The target is a helix-turn-helix protein from the Terrabacteria group, or possibly one domain of it. Its binding site spans several helices, a strand and nearby loops, mixing nonpolar and charged side chains.

Target sequence: MNAIELKCRREALGLSRDALADTLGVAEKSITRWEFGKNPPRDWSWIDSAMTRLEDYRERLVEELIAETLRVHEQAGAALMLTYASRGSFYRWLPEMEEPDMGDGIEVIPVELHRAATAEAARRLRVSHGLHAVIEAVPTPQEREGAGS

Starting nanobody: DVQLVESGGGLVQAGGSLRLSCAASGFTSDYAIMYWGRQAPGKGREWVSDITVKTGSTYYASSVKGRFTISRDNAKNTLYLQMNNLKPEDTALYYCVKADVSVTELSDVWGQGTQVTVSS

A model of the two together, with the target as the first chain:
């Protein structure tokens, strides 16, 4: 793997450099330096392995989102998919994403990955199934109660 | 089917304490948040405190922080709210909610509530 390949794969996953840095447990400037080509990592193999596992996870997530949306639509006529507006909300509802079982070199699953997967699932539903799903963010308990409003 | 039943409300003088319980019957998933809300007479609902079932992480409204403590007993499937240094403005119907999220649905189970009245 090389610098431009890392940049392409990161962007294809919908991740900022900050989001990938958090995911890999490295400083953001490390991602920038690797992609710029000025200070390559000593070993690309662990980065390539981590990126491959993220890509496989994202594809499984997209397939799961499609399958579940179709199942609910068939049963109830609904066409809604839920995602998360912030990392704080994401980890409050899905805390396992902050300690994922993804092997060495993946410290978290970032919310940007979930949003990108949701957007891709919605696109495939529209193009391949003619289904126009609405995407909405999951509200916090405080937002649901109106926060003293 | 999940049901939530609150208890422990009552009449107490200002500065006093109460412990509310919310007994959950049925299954509670790891992906749930359980919370306490309250509604004072003639007012809208107010979020009080929540706990993430999987991690035990807790959060509080600023008006109750430092006086109220939320906790959960996993073995009894029961949510608690320890309320200390109660004030007349804490007078409300207190209710618990279990909120579950899936890919396509946010679903809630609501308790009926327990009345807390704080006299001056």
């Amino acid at each position: 793997m090389n610098a431009i390949e890392l940049k392409c794969r990161r962007e294809a996953l919908g991740l900022s450099r900050d989001a990938l840095a958090d995911t890999l447990g490295v400083a953001e400037k490390s991602i920038t330096r690797w992609e710029f080509g000025k200070n390559p990592p000593r070993d690309w193999s662990w980065i390539d392995s981590a990126m491959t596992r993220l890509e496989d996870y994202r594809e499984r997530l997209v397939e799961e989102l499609i399958a579940e949306t179709l199942r609910v639509h068939e049963q109830a006529g609904a066409a809604l998919m839920l995602t998360y507006a912030s990392r704080g909300s994401f980890y409050r509802w899905l805390p396992e994403m902050e300690e994922p079982d993804m092997g060495d070199g993946i410290e978290v699953i970032p919310v940007e990955l979930h949003r990108a997967a949701t957007a891709e699932a919605a696109r495939r539903l529209r193009v391949s199934h003619g289904l126009h799903a609405v995407i909405e963010a999951v509200p916090t308990p405080q937002e649901r109660e109106g926060a003293g409003s | 089917d999940v049901q939530l039943v609150e208890s422990g409300g009552g009449l107490v003088q200002a500065g006093g304490s109460l412990r509310l319980s919310c007994a959950a019957s049925g299954f509670t998933s790891d992906y749930a948040i359980m919370y306490w809300g309250r509604q004072a007479p003639g007012k809208g609902r107010e979020w009080v405190s929540d706990i993430t079932v999987k991690t035990g992480s807790t959060y509080y409204a600023s008006s109750v922080k430092g006086r109220f403590t939320i906790s959960r007993d996993n073995a009894k499937n029961t949510l608690y709210l320890q309320m200390n240094n109660l004030k007349p403005e804490d007078t409300a119907l207190y209710y618990c909610v279990k909120a579950d999220v899936s890919v396509t649905e946010l679903s809630d189970v609501w308790g009926q509530g327990t009345q807390v009245t704080v006299s001056s």

Numbering runs sequentially along each chain and follows no antibody scheme. The nanobody's CDR3 loop reaches from target Leu65 across Leu82 to Trp93 and Arg144. CDR2 faces target Arg92 and Pro95, while CDR1 and the framework gather around target Pro141 and Glu145.

All structures and outcomes here are computed: a structure predictor's rating of the interface judges each variant, and nothing is measured. Each variant is built on, and compared with, the best design so far, called the template.

## Variant 1: D50Y

Binder Asp50, in CDR2, forms a salt bridge with target Arg92 and rests against Pro141. With tyrosine here, the design comes out far behind in the prediction. The nanobody cannot be placed reliably, so new contacts are unknown. Lost charge pairing, added bulk or both are plausible causes.

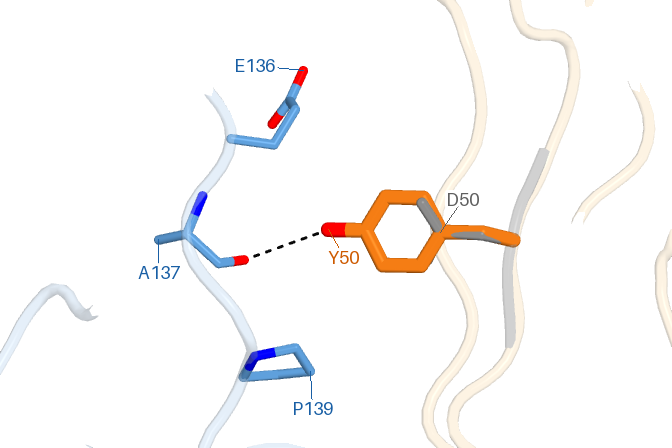
D50Y near target Glu136, Ala137 and Pro139, with the binders overlaid, the old side chain gray, the new one orange and target residues blue. Here and below, any dashes link polar atoms that lie close in one sampled model; a bond that most other predictions lack is treated as absent in the text.

## Variant 2: Y35R and V103A

In CDR1, Tyr35 touches target Pro141 and hydrogen-bonds to Glu145. In CDR3, Val103 contacts target Leu65 and Glu68 and makes a backbone hydrogen bond with Leu82. The modelled interface deteriorates severely. No dependable arrangement of the complex emerges, and neither mutation can be blamed individually.

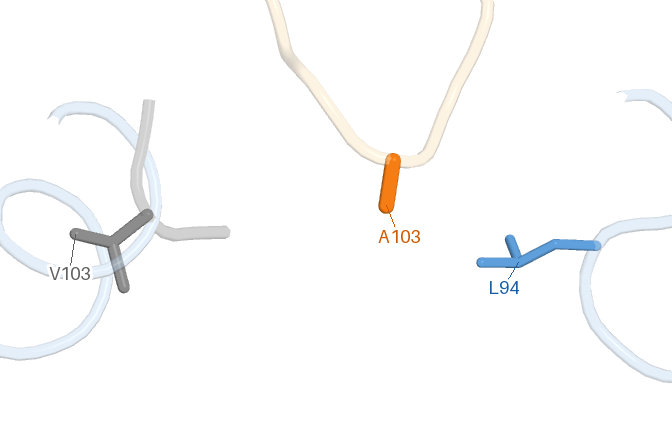
V103A near target Leu94, with the binders overlaid.

## Variant 3: T52S

Thr52 of CDR2 only grazes target Arg92 and Pro95. Serine leaves the prediction essentially level, and the template stays. Ser52 still brushes Pro95; binder Thr104 gains contact with target Val72, while binder Lys54 loses Pro95. The threonine methyl group appears dispensable.

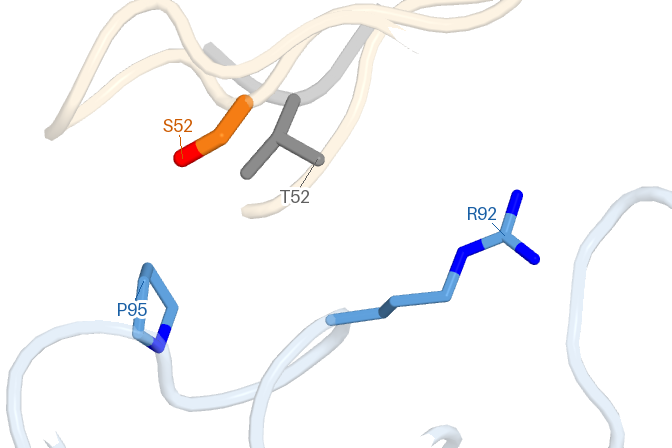
T52S beside target Arg92 and Pro95.

## Variant 4: A99S and V103L

Both positions belong to CDR3: Ala99 lies against target Trp93, and Val103 against target Leu65 and Glu68. The pair outperforms the template in silico and is carried forward. Ser99 keeps the Trp93 contact, while Leu103 meets target Glu64 and Leu65 and retains the backbone bond to Leu82. Leucine's longer reach may suit this helix surface, although serine's added hydroxyl could also contribute.

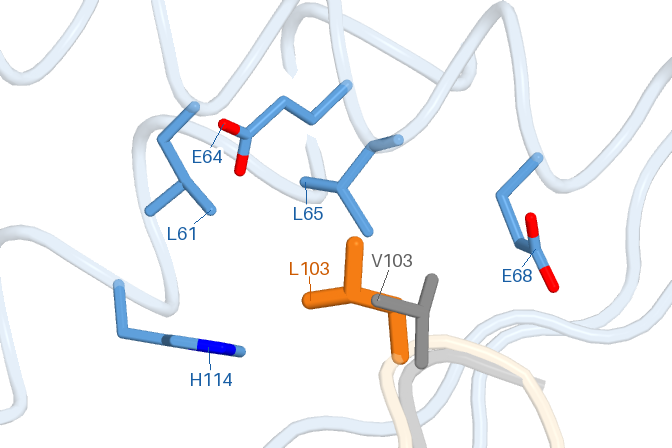
V103L among target Leu61, Glu64, Leu65, Glu68 and His114.

## Variant 5: S102T

Ser102 in CDR3 makes only glancing contact with target Leu82. By the score, threonine is about equivalent, and it is not adopted. The contact stays marginal, so the extra methyl probably has little to press against.

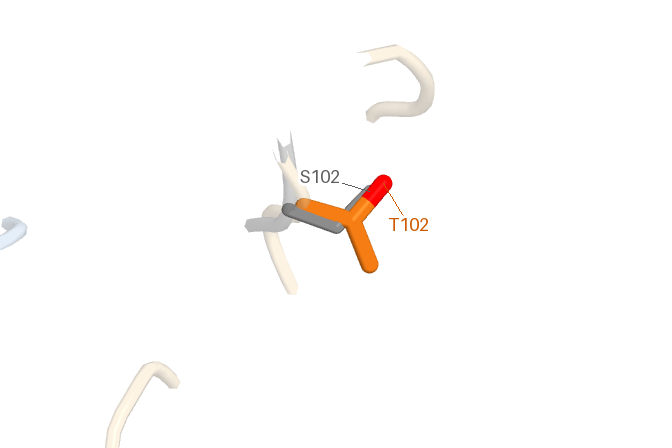
S102T, with no target residue near enough to draw.

## Variant 6: Y35M and T52K

Binder Tyr35 offers its ring to target Pro141 and its hydroxyl to Glu145, whereas binder Thr52 skims target Arg92. Together these mutations are expected to hurt. Met35 preserves the packing but loses the hydrogen bond. Lys52 bonds to the backbone of target Trp93 and touches Pro95, while binder Leu106 loses target Val138 and Pro139. The losses may outweigh lysine's gains, but the two mutations cannot be separated.

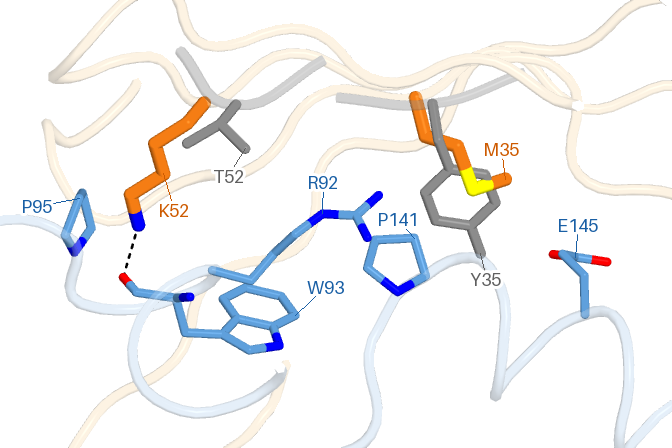
Y35M and T52K with target Arg92, Trp93, Pro95, Pro141 and Glu145.

## Variant 7: V101A and L103V

In CDR3, Val101 sits on target Trp93 and Val138, and Leu103 on target Glu64 and Leu65. The variant is markedly inferior by the score. Ala101 keeps both partners, Val103 returns to Leu65 and Glu68, and binder Leu106 loses target Val138. Shortening two hydrophobic side chains probably leaves less nonpolar surface buried, even where the neighbours stay the same.

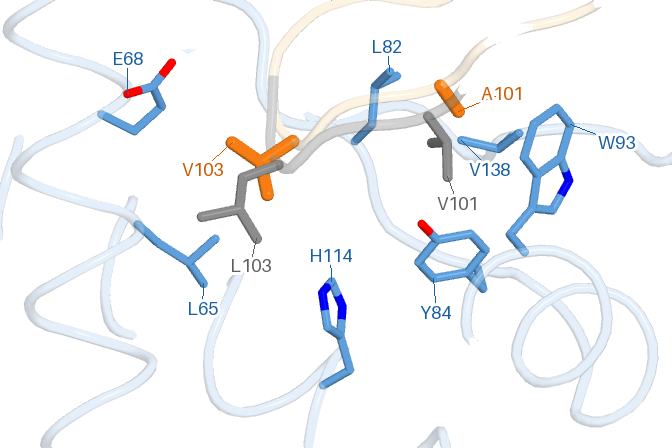
V101A and L103V with target Leu65, Glu68, Leu82, Trp93 and Val138.

## Variant 8: A32G

Ala32 in CDR1 has no lasting contact with the target. With glycine, the modelled interface improves, and this becomes the template. Gly32 just brushes target Trp93, and a salt bridge from binder Lys54 to target Glu96 disappears. These contacts do not explain the gain; perhaps glycine lets the loop settle differently.

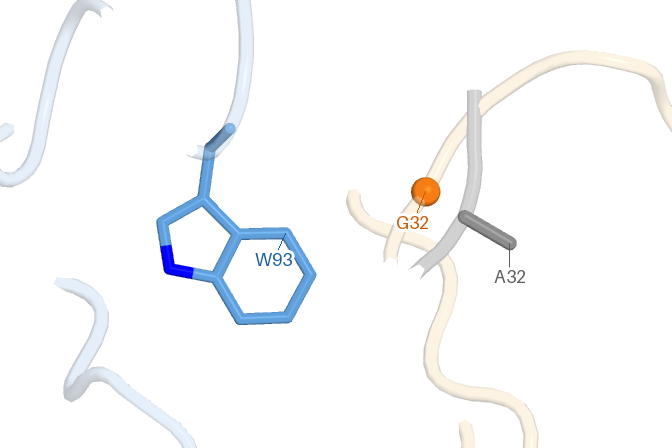
A32G next to target Trp93.

## Variant 9: L103Y, T104D and L106I

Along CDR3, Leu103 contacts target Glu64 and Leu65, Thr104 contacts target Glu68, and Leu106 nestles among target Trp93, Val138, Pro139 and Arg144. This combination underperforms badly in silico. Tyr103 adds a hydrogen bond to Glu64, but Asp104 puts a negative charge beside Glu68, and Ile106 loses Trp93. Charge repulsion and a poorer fit of the differently branched isoleucine are both reasonable suspects.

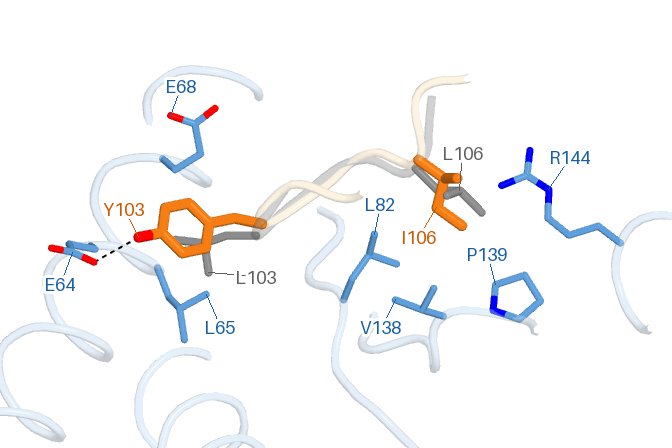
L103Y and L106I with target Glu64, Leu65, Glu68, Val138, Pro139 and Arg144.

## Variant 10: D50E, Y59E and V101M

Asp50 and Tyr59 of CDR2 engage target Arg92, by charge and by packing respectively, while binder Val101 touches target Trp93 and Val138. The prediction puts this variant far behind. Both glutamates form salt bridges with Arg92, and Met101 additionally reaches target Leu82 and Tyr84. However, binder Arg45 loses its salt bridge to target Glu145, and binder Leu106 loses target Pro139 and Arg144. The longer side chains at 50 and 101 may win local contacts while unseating the rest of the interface.

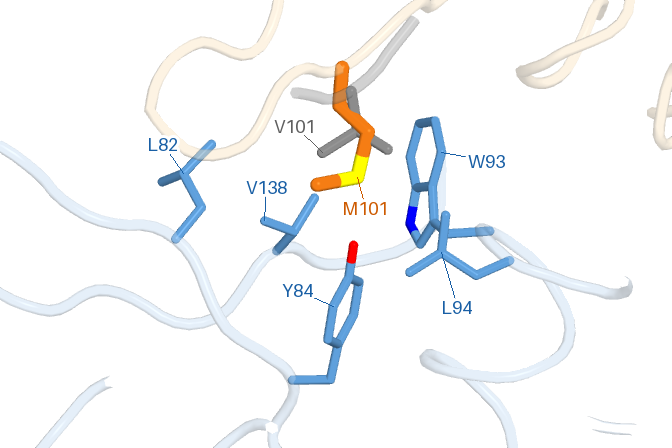
V101M among target Leu82, Tyr84, Trp93, Leu94 and Val138.

## Variant 11: K54R

Lys54 of CDR2 leans on target Pro95. Arginine performs about the same in silico, so the template is unchanged. It makes the same contact with the same charge, which likely explains the tie.

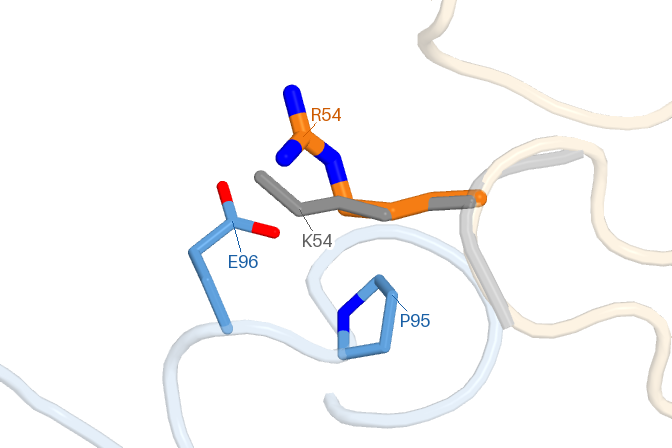
K54R beside target Pro95 and Glu96.

## Variant 12: I33W, Y35V and D50Y

Binder Ile33, Tyr35 and Asp50 all touch target Pro141, and respectively engage target Trp93, Glu145 and Arg92. Replacing all three is expected to hurt greatly. The model finds no trustworthy placement for the nanobody. D50Y alone has that effect in variant 1, so little can be concluded about the two CDR1 mutations.

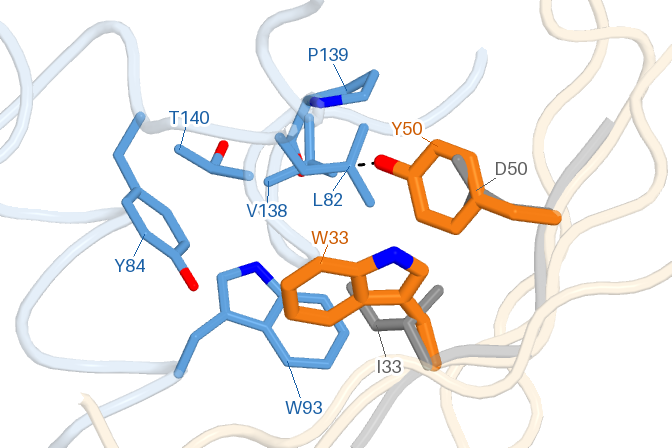
I33W and D50Y near target Leu82, Tyr84, Trp93, Val138, Pro139 and Thr140, with the binders overlaid.

## Variant 13: E105Q

Glu105 in CDR3 lies at the fringe of target Leu82. Removing its charge neither helps nor hurts appreciably in the prediction, and the mutation is dropped. Gln105 merely skirts target Val72 and Leu82, suggesting a peripheral role.

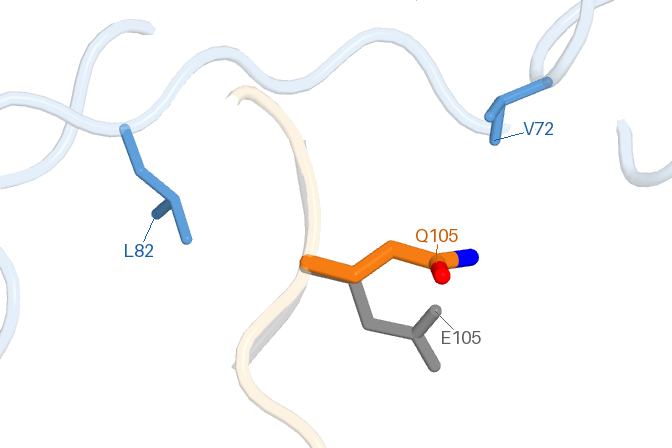
E105Q near target Val72 and Leu82.

## Variant 14: T28I, T52Q and K54R

Thr28 in CDR1 has no stable target partner. In CDR2, Thr52 grazes target Arg92 and Pro95, and Lys54 rests on that proline. The variant comes out ahead in the prediction, and all three mutations join the template. Gln52 hydrogen-bonds to the Arg92 backbone and lies against Pro95, Arg54 forms a salt bridge with target Glu96, and Ile28 remains unengaged. Since K54R alone is neutral, glutamine's longer polar reach is an attractive explanation, though a joint effect is possible.

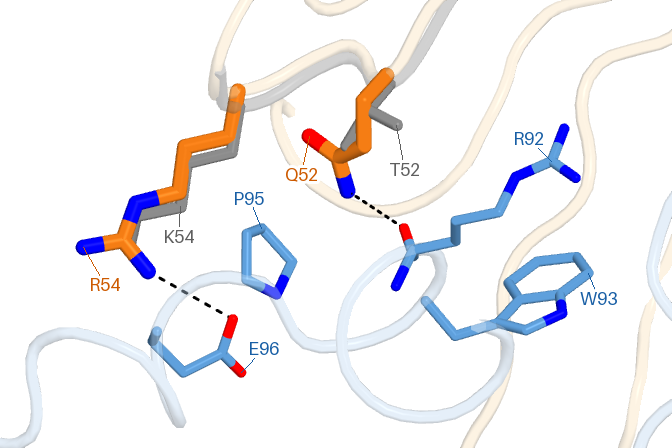
T52Q and K54R with target Arg92, Trp93, Pro95 and Glu96.

## Variant 15: Q52L

Binder Gln52 bonds to the backbone of target Arg92 and touches Pro95. Leucine, similar in size but nonpolar, is inferior by the score. It contacts both residues without the hydrogen bond. Some packing is gained elsewhere, but binder Asp50 loses target Pro141 and binder Arg54 loses its salt bridge. Position 52 seems to benefit from a polar tip as well as length.

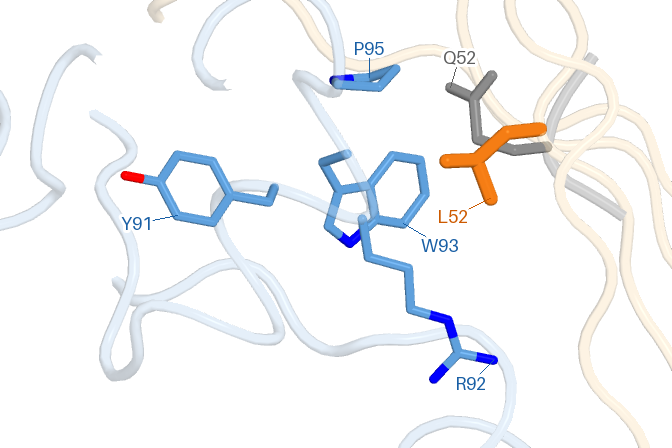
Q52L with target Tyr91, Arg92, Trp93 and Pro95.

## Variant 16: R54K, D100E and S102T

Binder Arg54 pairs with target Glu96, while Asp100 and Ser102 of CDR3 lightly brush target Trp93 and Leu82, respectively. The modelled interface holds about steady, and the template is retained. Lys54 has no persistent contact, and the other two positions remain marginal. The Glu96 salt bridge therefore appears to add little.

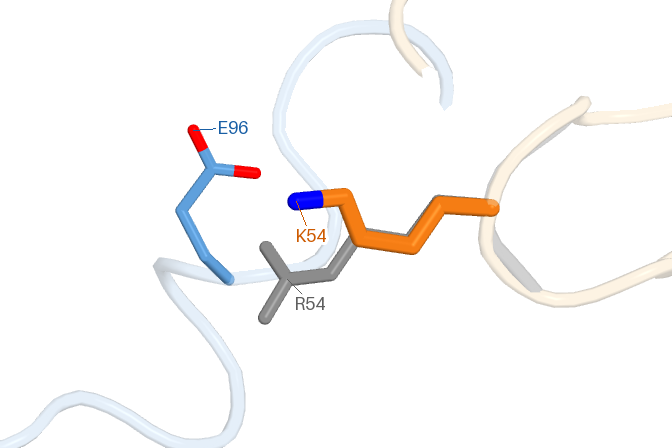
R54K near target Glu96.

## What this target wants from a binder

The best design is variant 14, which carries T28I, A32G, T52Q, K54R, A99S and V103L. It far outperforms the starting nanobody in silico, and its interface is predicted with confidence.

Final nanobody: DVQLVESGGGLVQAGGSLRLSCAASGFISDYGIMYWGRQAPGKGREWVSDIQVRTGSTYYASSVKGRFTISRDNAKNTLYLQMNNLKPEDTALYYCVKSDVSLTELSDVWGQGTQVTVSS

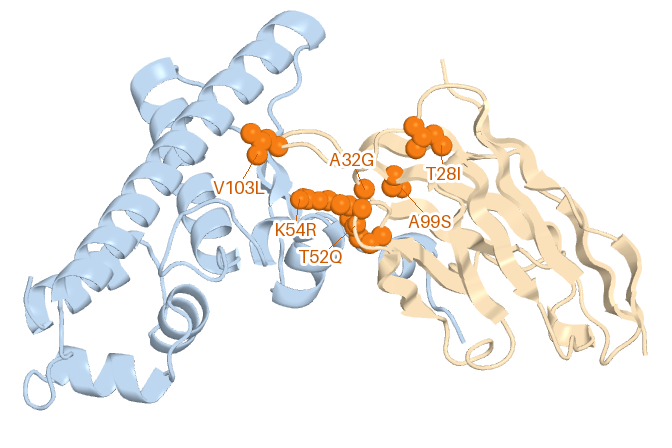
The final complex, with the target pale blue, the binder pale orange and side chains that differ from the start as orange spheres.

The predictions favor medium-sized hydrophobic side chains in CDR3: Val101 and Leu106 over target Trp93 and Val138, and Leu103 against target Leu65, its backbone bonded to Leu82. Small binder residues, Gly32 and Ser99, border Trp93.

Around this core, they favor well-placed polar groups. Binder Asp50 pairs with target Arg92, and binder Gln52 reaches that arginine's backbone. Binder Tyr35, Arg45 and Tyr95 converge on target Glu145, binder Ile33 and Trp47 cover target Pro141, and binder Asp108 pairs with target Arg144, although none of these six binder positions is tested alone. Binder positions 54, 100, 102 and 105 tolerate conservative changes.

The predictions argue against tyrosine at binder position 50 and leucine at 52. Less directly, from combined mutations, they discourage shrinking 101 and 103 together, replacing Tyr35, placing an acid beside target Glu68, and gaining new contacts at the expense of those made by binder Leu106.